The starting design was a nanobody of 123 residues, modelled with all three of its CDR loops against a mostly helical patch on a PRD domain-containing protein from Solobacterium. Every structure here was computed, and every verdict on binding came from those models, with nothing measured.

The target sequence was: MIDKNSIIERLDILREANIISPTVRKKSELVVNRFLDISDDFDQEKMDVFCVHLAIALSRVEKGECESETDENIVAEIKKNGNYNEASKILNEIEDLFQMEIPEGEKILLLIHICNLLER

The nanobody began as: QVQLVESGGGLVQAGGSLRLSCAASGSIRVILEPGWYRQAPGKERELVAAITARGRTKYADSVKGRFTISRDNAKNTVYLQMNSLKPEDTAVYYCNFEIAGTRGGGIYSDNYWGKGTPVTVSS

The two are predicted to dock like this:
């Protein structure tokens, strides 16, 4: 069972340090809640890591910032992951939920974390 | 880039005490969760203690009541006070920091590990 307090503390610390905006903090919690609705058997440490990376990625998207360093080998490797299709669908749901378009470089980074989270 | 410097290990007799410290330096925006792990010869690395950004503590059952983790946010330092040491506490102790920092103009998070500090408890 996931300890949601561990996640909330991380998001609050990032907001208090002005690393993420209040809007990003709220969006990040909504995404995490969506994952918890899917399953309670996710790994706690992977969820803790995911929520931080998600929040930072959403902050970059909100600011219109993206480091488009897409390594062809990394892209090829993530597409071979058995969870790639499920992770991609989840990412599309996030885009639809917030009516946003996530740049490809950010999508690849998020897919890596989502695929890792889905390895249970 | 972040570097961790551990200190305070050594040889001590059973029943004795040691205090470990681990200081982080470098491109640090915030420390989310520092902790201590240990690895005895032939065993897997195990969590000893962790303290969250908000001060909540976690301890391995084998050290509860004997070890105390604390942090000094101004110094980016975590401490492990080890009392009532037993021979089975003999291990290399590693600090671990979950840190949000800067890299290439952006903000990233990662886990950083110290090199380890040996602790030997003799009977």
């Amino acid at each position: 069972m996931i300890d949601k307090n561990s996640i909330i503390e991380r998001l609050d610390i990032l907001r208090e340090a002005n690393i993420i905006s209040p809007t990003v903090r709220k969006k990040s919690e909504l995404v995490v809640n969506r994952f918890l609705d899917i399953s309670d058997d996710f790994d706690q440490e992977k969820m803790d890591v995911f929520c931080v990376h998600l929040a930072i990625a959403l902050s970059r998207v909100e600011k219109g910032e993206c480091e488009s360093e897409t390594d062809e080998n990394i892209v090829a490797e993530i597409k071979k992951n058995g969870n790639y299709n499920e992770a991609s669908k989840i990412l599309n749901e996030i885009e639809d939920l917030f009516q946003m378009e996530i740049p490809e470089g950010e999508k690849i980074l998020l897919l890596i974390h989502i695929c890792n989270l889905l390895e249970r | 880039q972040v570097q961790l410097v551990e200190s305070g290990g050594g040889l001590v007799q059973a029943g004795g005490s040691l205090r470990l410290s681990c200081a982080a330096s470098g491109s640090i925006r915030v420390i989310l969760e520092p902790g201590w792990y240990r690895q005895a010869p032939g065993k897997e690395r195990e969590l000893v203690a962790a303290i969250t950004a908000r001060g909540r503590t976690k301890y391995a059952d084998s050290v509860k009541g004997r070890f105390t983790i604390s942090r000094d946010n101004a110094k980016n330092t975590v401490y492990l006070q080890m009392n009532s040491l037993k021979p089975e506490d003999t291990a290399v102790y590693y600090c671990n920091f979950e840190i949000a920092g800067t890299r290439g103009g952006g903000i990233y998070s990662d886990n950083y590990w110290g090199k380890g500090t040996p602790v030997t408890v003799s009977s």

We count residues sequentially along each chain, without antibody numbering. In CDR1, Arg29, Val30 and Leu32 rested on a hydrophobic surface formed by the target's Ile13, Ile19 and Val52, while Glu33 made a salt bridge to its Arg10. In CDR2, Thr52 hydrogen-bonded to the target's Glu9, Ala53 lay against its Ile13, Arg54 paired with its Asp12 and Glu16, and Arg56 with its Asp3 and Glu9. From CDR3, Glu98 also bridged to the target's Arg10, Ile107 reached its Ile19 and Arg60, and Ser109 hydrogen-bonded to its His53.

Each variant was built on the best design so far, which we call the baseline, and compared with it.

We began with Arg29 to Tyr together with Tyr108 to Phe, a variant predicted to bind less strongly than the baseline. Arg29 had leaned on the target's Ile19, while Tyr108 only grazed its Ile56, Arg60 and Glu67. The variant could not be placed reliably on the target, so there were no new contacts to show which edit was responsible.

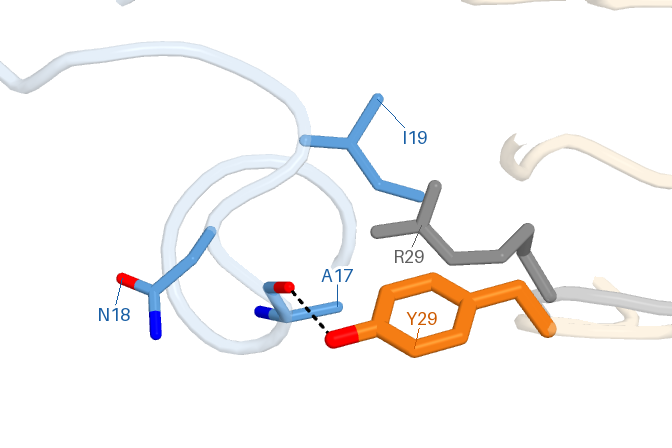
Arg29 to Tyr beside the target's Ala17, Asn18 and Ile19, with the old side chain in gray, the new one in orange and target residues in blue. Here and below, any dashes link polar atoms that lie close in one sampled model; the discussion ignores those that don't recur across predictions.

Against the baseline, Ala53 to Gly was predicted to make a better binder. Alanine had pressed against the target's Ile13, whereas glycine hardly reached it. Losing a contact does not itself explain a gain, but removing the methyl group may have eased a tight fit or let CDR2 bend more comfortably. This became the baseline.

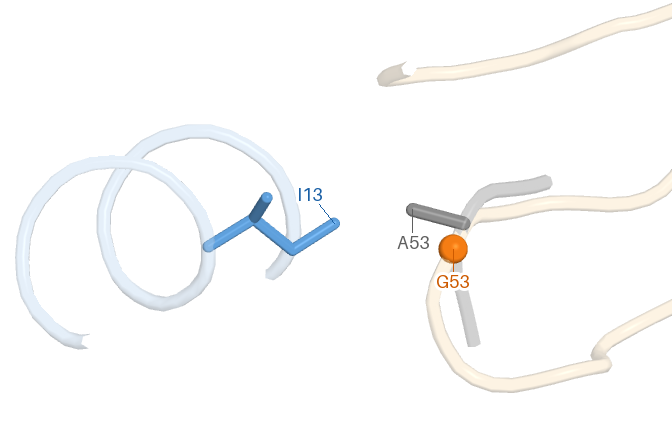
Ala53 to Gly beside the target's Ile13.

With Asp110 to Gly, predicted binding held about steady. Neither residue made a lasting contact with the target, so this CDR3 carboxylate seemed to contribute little. The baseline stayed as it was.

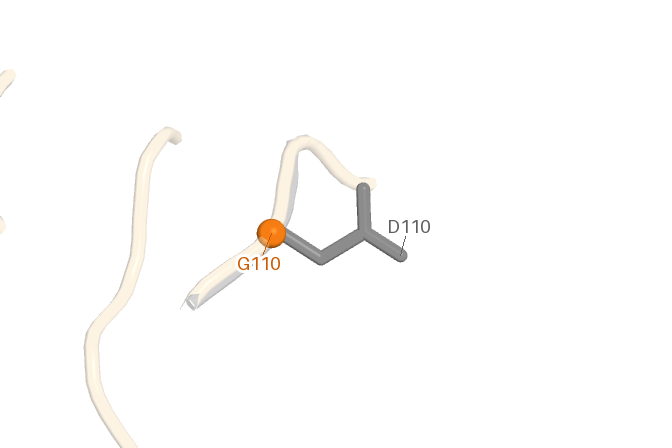
Asp110 to Gly, with no target residue near enough to draw.

Applied to the baseline, Arg56 to Tyr strongly disfavored binding in the model. Tyrosine still lay against the target's Glu9, but a neutral ring could not replace the salt bridges to Glu9 and Asp3. Small contacts gained elsewhere did not compensate, and the binder's Lys58 came close to the target's Arg10, positive against positive. The lost charge pairing was the likeliest cause.

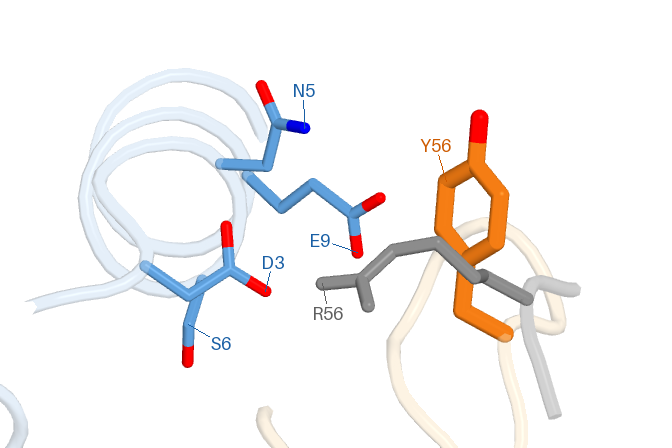
Arg56 to Tyr among the target's Asp3, Asn5, Ser6 and Glu9.

For Thr52 to His with Glu98 to Asp, the predicted change in binding was a large decrease. Threonine had hydrogen-bonded to the target's Glu9, and glutamate had paired with its Arg10. Histidine is bulkier, and aspartate holds the same charge on a shorter arm, so either might have spoiled a polar contact. No dependable pose emerged to tell us.

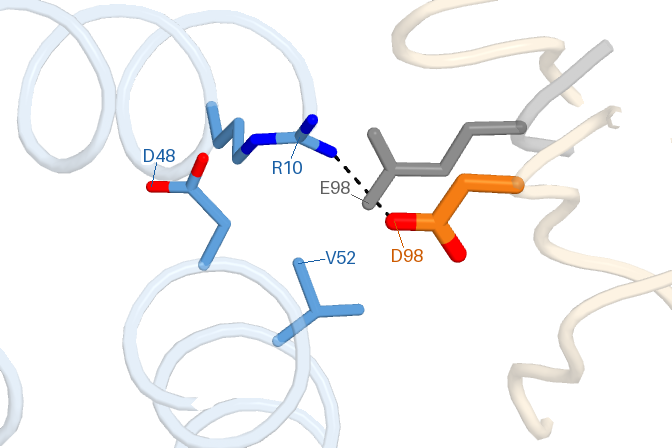
Glu98 to Asp near the target's Arg10, Asp48 and Val52.

The variant combining Arg29 to Tyr with Glu98 to Leu was predicted to bind far less strongly than the baseline. By now Arg29 hydrogen-bonded to the backbone of the target's Ala17 as well as touching its Ile19. Leucine could not keep Glu98's salt bridge to the target's Arg10, so two polar links were at risk together. The pose was again uncertain.

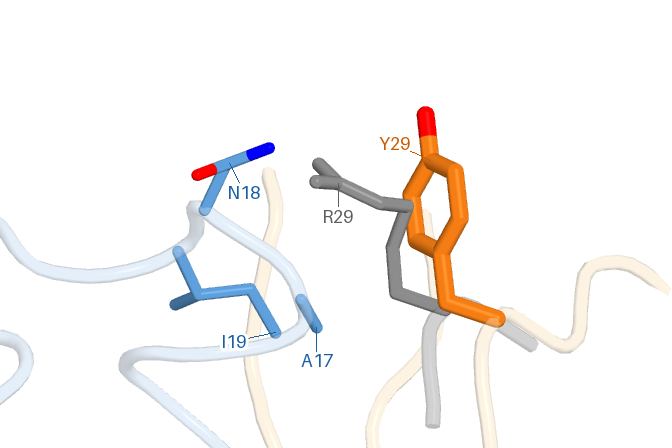
Arg29 to Tyr near the target's Ala17, Asn18 and Ile19, with the variant laid onto the earlier design's pose.

Compared with the baseline, Ser109 to Leu was predicted to leave a much poorer binder. Serine had hydrogen-bonded to the target's His53, and with leucine the model found no convincing placement. A large, branched side chain probably did not fit so close to that helix.

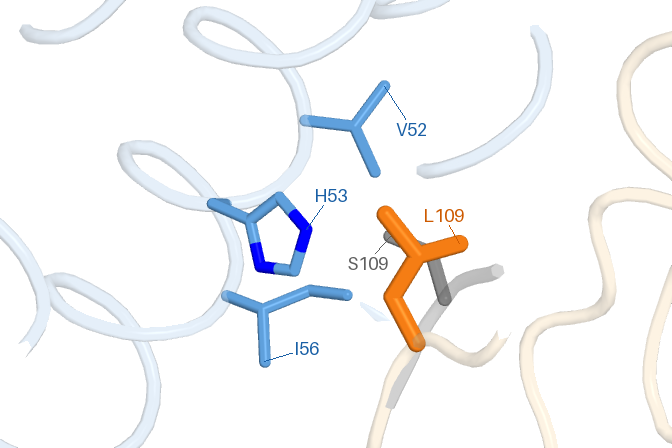
Ser109 to Leu facing the target's Val52, His53 and Ile56.

With Pro34 to Ser and Arg54 to Phe, predicted binding improved greatly. Position 34 had no lasting target contact before or after. Arg54 had bridged to the target's Asp12 and Glu16, whereas phenylalanine lay across its Glu9, Asp12, Ile13 and Glu16. Acidic side chains have carbon stems, and together with an isoleucine these can make a bed for a ring, which may be worth more than exposed salt bridges.

Nearby, the binder's Val30 gained contact with the target's Ala17, and Thr52 with its Glu9, although Arg56 lost its bridge to Asp3 and Lys58 approached the target's Arg10. The ring was an appealing explanation, but replacing proline could also have relaxed CDR1, and neither edit was tested alone. Both were carried into the new baseline.

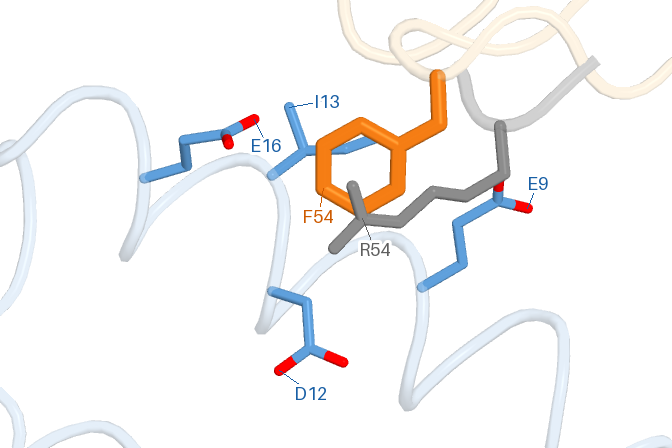
Arg54 to Phe against the target's Glu9, Asp12, Ile13 and Glu16.

Applied to this baseline, Asp110 to Gly was roughly neutral for predicted binding. As before, neither residue engaged the target consistently, and the edit was not kept.

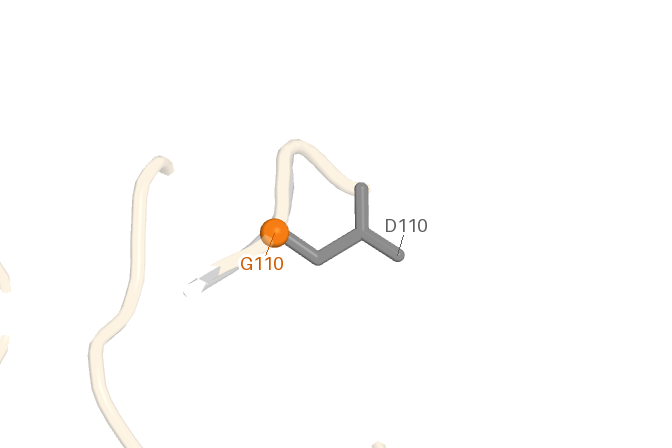
Asp110 to Gly, with no target residue within drawing range.

For Asn111 to Gln, the predicted change in binding was essentially none. Both amides merely brushed the target's Val49, so the extra methylene apparently found nothing useful at this edge. The baseline stood.

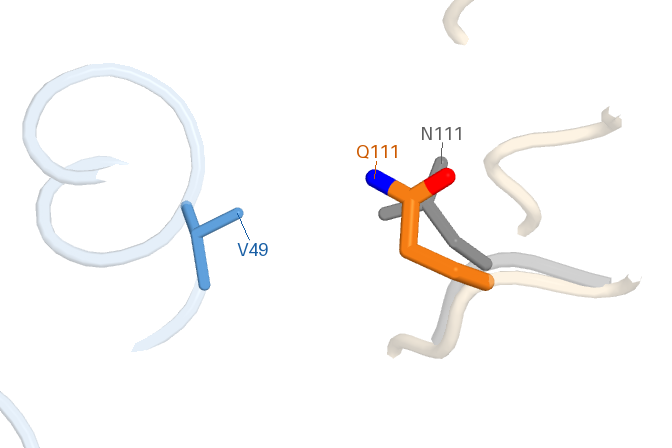
Asn111 to Gln near the target's Val49.

The variant carrying Glu98 to Met and Asn111 to Glu was predicted to bind much more weakly than the baseline. Methionine settled against the target's Val49 and Val52, giving up the salt bridge to its Arg10. Glu111 put a negative charge near the target's Glu45, and the binder's Val30 lost contact with Ile13. Both the missing attraction and the new repulsion could have contributed.

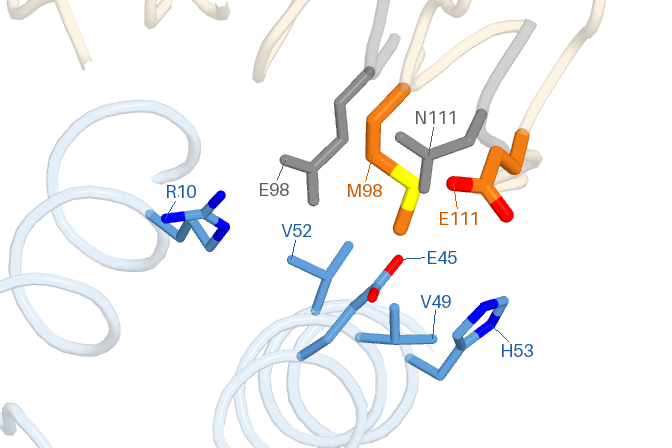
Glu98 to Met and Asn111 to Glu among the target's Arg10, Glu45, Val49, Val52 and His53.

Against the baseline, Tyr108 to His with Ser109 to Ala was predicted to leave binding about unchanged. Tyr108 had come to rest on the target's Arg60 and hydrogen-bond to its Glu67. Histidine kept that bond and leaned on Glu67 instead. Ser109 now only skimmed the target's Val52, His53 and Ile56, and alanine did likewise, suggesting that the hydroxyl was dispensable here. Neither edit was adopted.

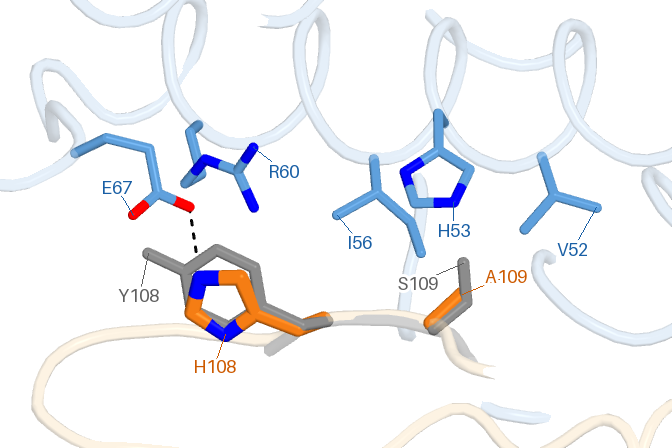
Tyr108 to His and Ser109 to Ala beside the target's Val52, His53, Ile56, Arg60 and Glu67.

With Ser109 to Gly, predicted binding weakened. Glycine retained only a faint contact with the target's His53, and the pose shifted. The binder's Ile107 moved from the target's Ile19 to its Ile112, Arg29 lost its bond to Ala17, and Val30 left Ile13. Taken with leucine and alanine, this suggested that position 109 needed a small side chain, with glycine perhaps leaving the loop too flexible.

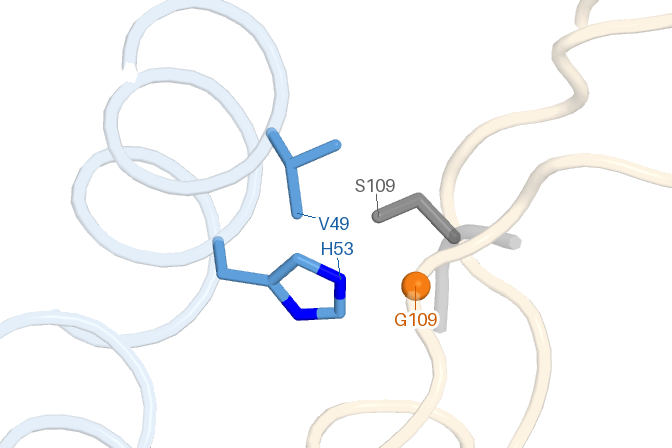
Ser109 to Gly near the target's Val49 and His53, with the old binder laid onto the new pose.

Applied together to the baseline, Arg56 to Lys and Ala100 to Ile strongly disfavored predicted binding. Lysine kept the charge and touched the target's Glu9, but made no salt bridge. Alanine had sat just within reach of the target's Leu14, Ile19 and Ile56, and isoleucine pressed on Leu14. Meanwhile the binder's Arg29 lost its hold on Ala17 and Ile19, and Val30 lost Ile13. The added bulk may have displaced CDR1, though we could not separate that from the lost bridge.

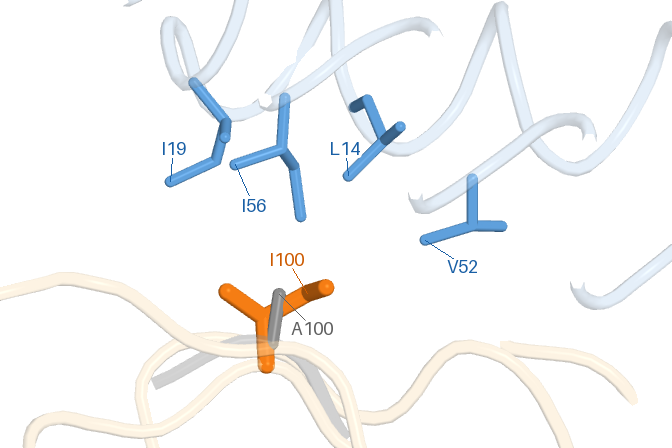
Ala100 to Ile among the target's Leu14, Ile19, Val52 and Ile56.

For Leu32 to Trp, the predicted change in binding was a steep decrease. Leucine had nestled among the target's Ile13, Leu14 and Val52, and the tryptophan variant had no trustworthy pose. Both residues are hydrophobic, so the likely trouble was an indole too large for the space.

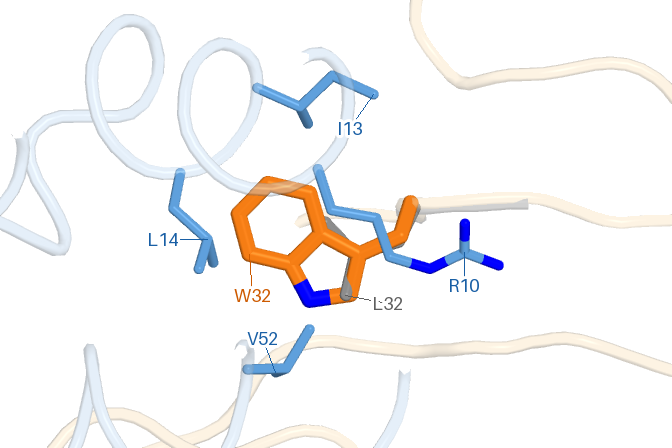
Leu32 to Trp near the target's Arg10, Ile13, Leu14 and Val52, with the variant laid onto the earlier design's pose.

The variant pairing Tyr108 to His with Asn111 to Gln was predicted to bind about as strongly as the baseline. This time histidine only grazed the target's Ile56, Arg60 and Glu67, without the hydrogen bond, while glutamine again brushed its Val49. Tyrosine's contacts therefore seemed to add little. The baseline was retained.

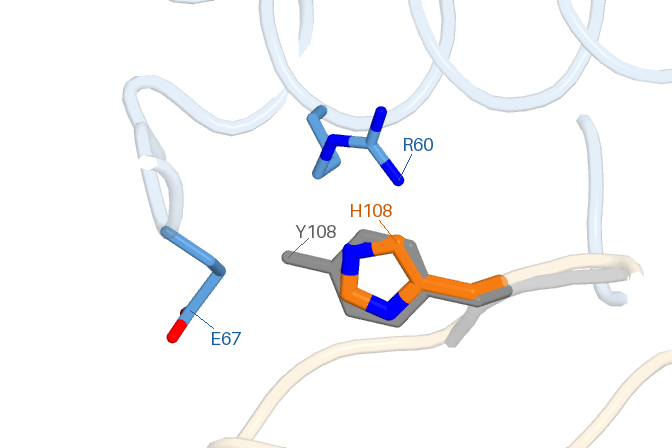
Tyr108 to His beside the target's Arg60 and Glu67.

Against the baseline, Thr52 to Arg with Gly53 to Phe was predicted to give a far poorer binder. Threonine had both touched and hydrogen-bonded to the target's Glu9, and glycine lay just beside its Ile13. No reliable pose remained. Arginine might seem suited to this acidic helix, but two large side chains probably crowded a place where CDR2 ran close to it.

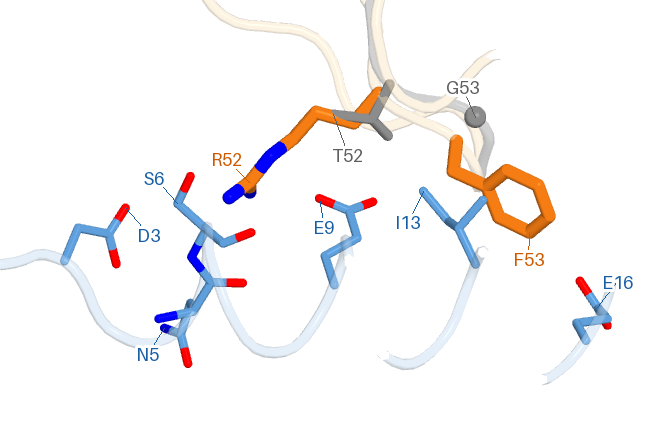
Thr52 to Arg and Gly53 to Phe near the target's Glu9, Ile13 and Glu16, with the variant laid onto the earlier design's pose.

With Phe54 to Trp and Ile107 to Val, predicted binding weakened. Tryptophan covered the same target residues as phenylalanine, and valine kept both the contact with the target's Ile19 and the backbone hydrogen bond to its Arg60. The contacts did not explain the loss, and we could not assign it to either edit.

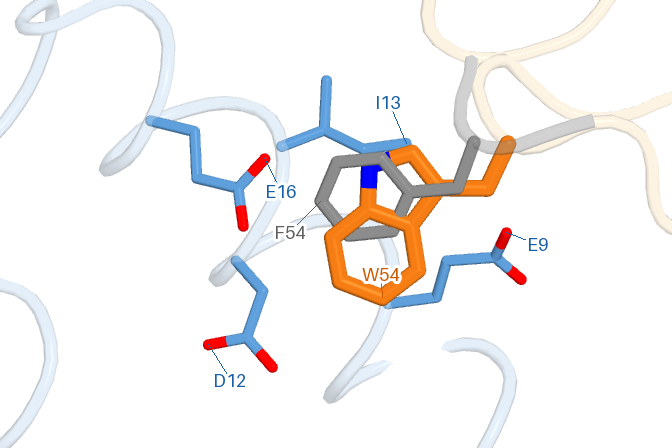
Phe54 to Trp against the target's Glu9, Asp12, Ile13 and Glu16.

The best design overall thus carried Pro34 to Ser, Ala53 to Gly and Arg54 to Phe. It had a confidently modelled interface and was predicted to bind far better than the starting nanobody.

Its sequence was: QVQLVESGGGLVQAGGSLRLSCAASGSIRVILESGWYRQAPGKERELVAAITGFGRTKYADSVKGRFTISRDNAKNTVYLQMNSLKPEDTAVYYCNFEIAGTRGGGIYSDNYWGKGTPVTVSS

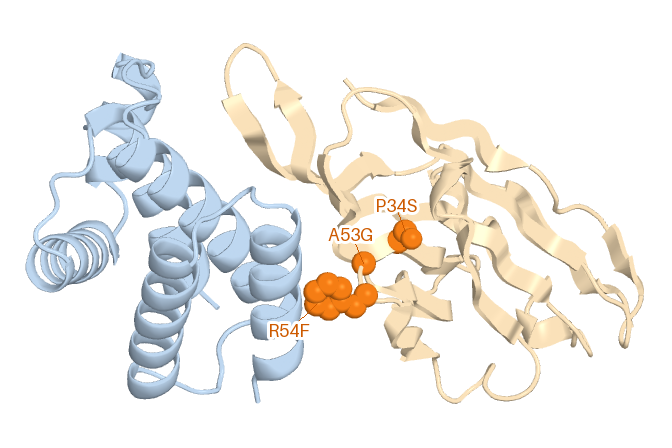
The final complex, with the target in pale blue, the binder in pale orange and side chains that differ from the start as orange spheres.

So what did this target want from a binder? The predictions favored closely fitted hydrophobic contacts bordered by salt bridges. Binder residues Val30, Leu32 and Ile107 covered the patch around the target's Ile13, Leu14, Ile19 and Val52, with Arg29 holding its edge at Ala17. Along the target's first helix, they favored Gly53 and, in company with Ser34, Phe54, beside a compact, hydrogen-bonding Thr52.

For charge, they favored Arg56 opposite the target's Glu9, and Glu98, accompanied by the untested Glu33, opposite its Arg10. Every variant that replaced Glu98 fared much worse, though each carried a second edit. Binder position 109 suited a small side chain such as serine or alanine, while histidine at 108, glycine at 110 and glutamine at 111 made little difference.

The predictions argued against extra bulk at binder positions 32 and 109, glycine at 109, and losing the salt bridge at 56. More tentatively, because the edits came in pairs, they disfavored tyrosine at 29, larger residues at 52, 53 and 100, and an acid at 111 next to the target's Glu45.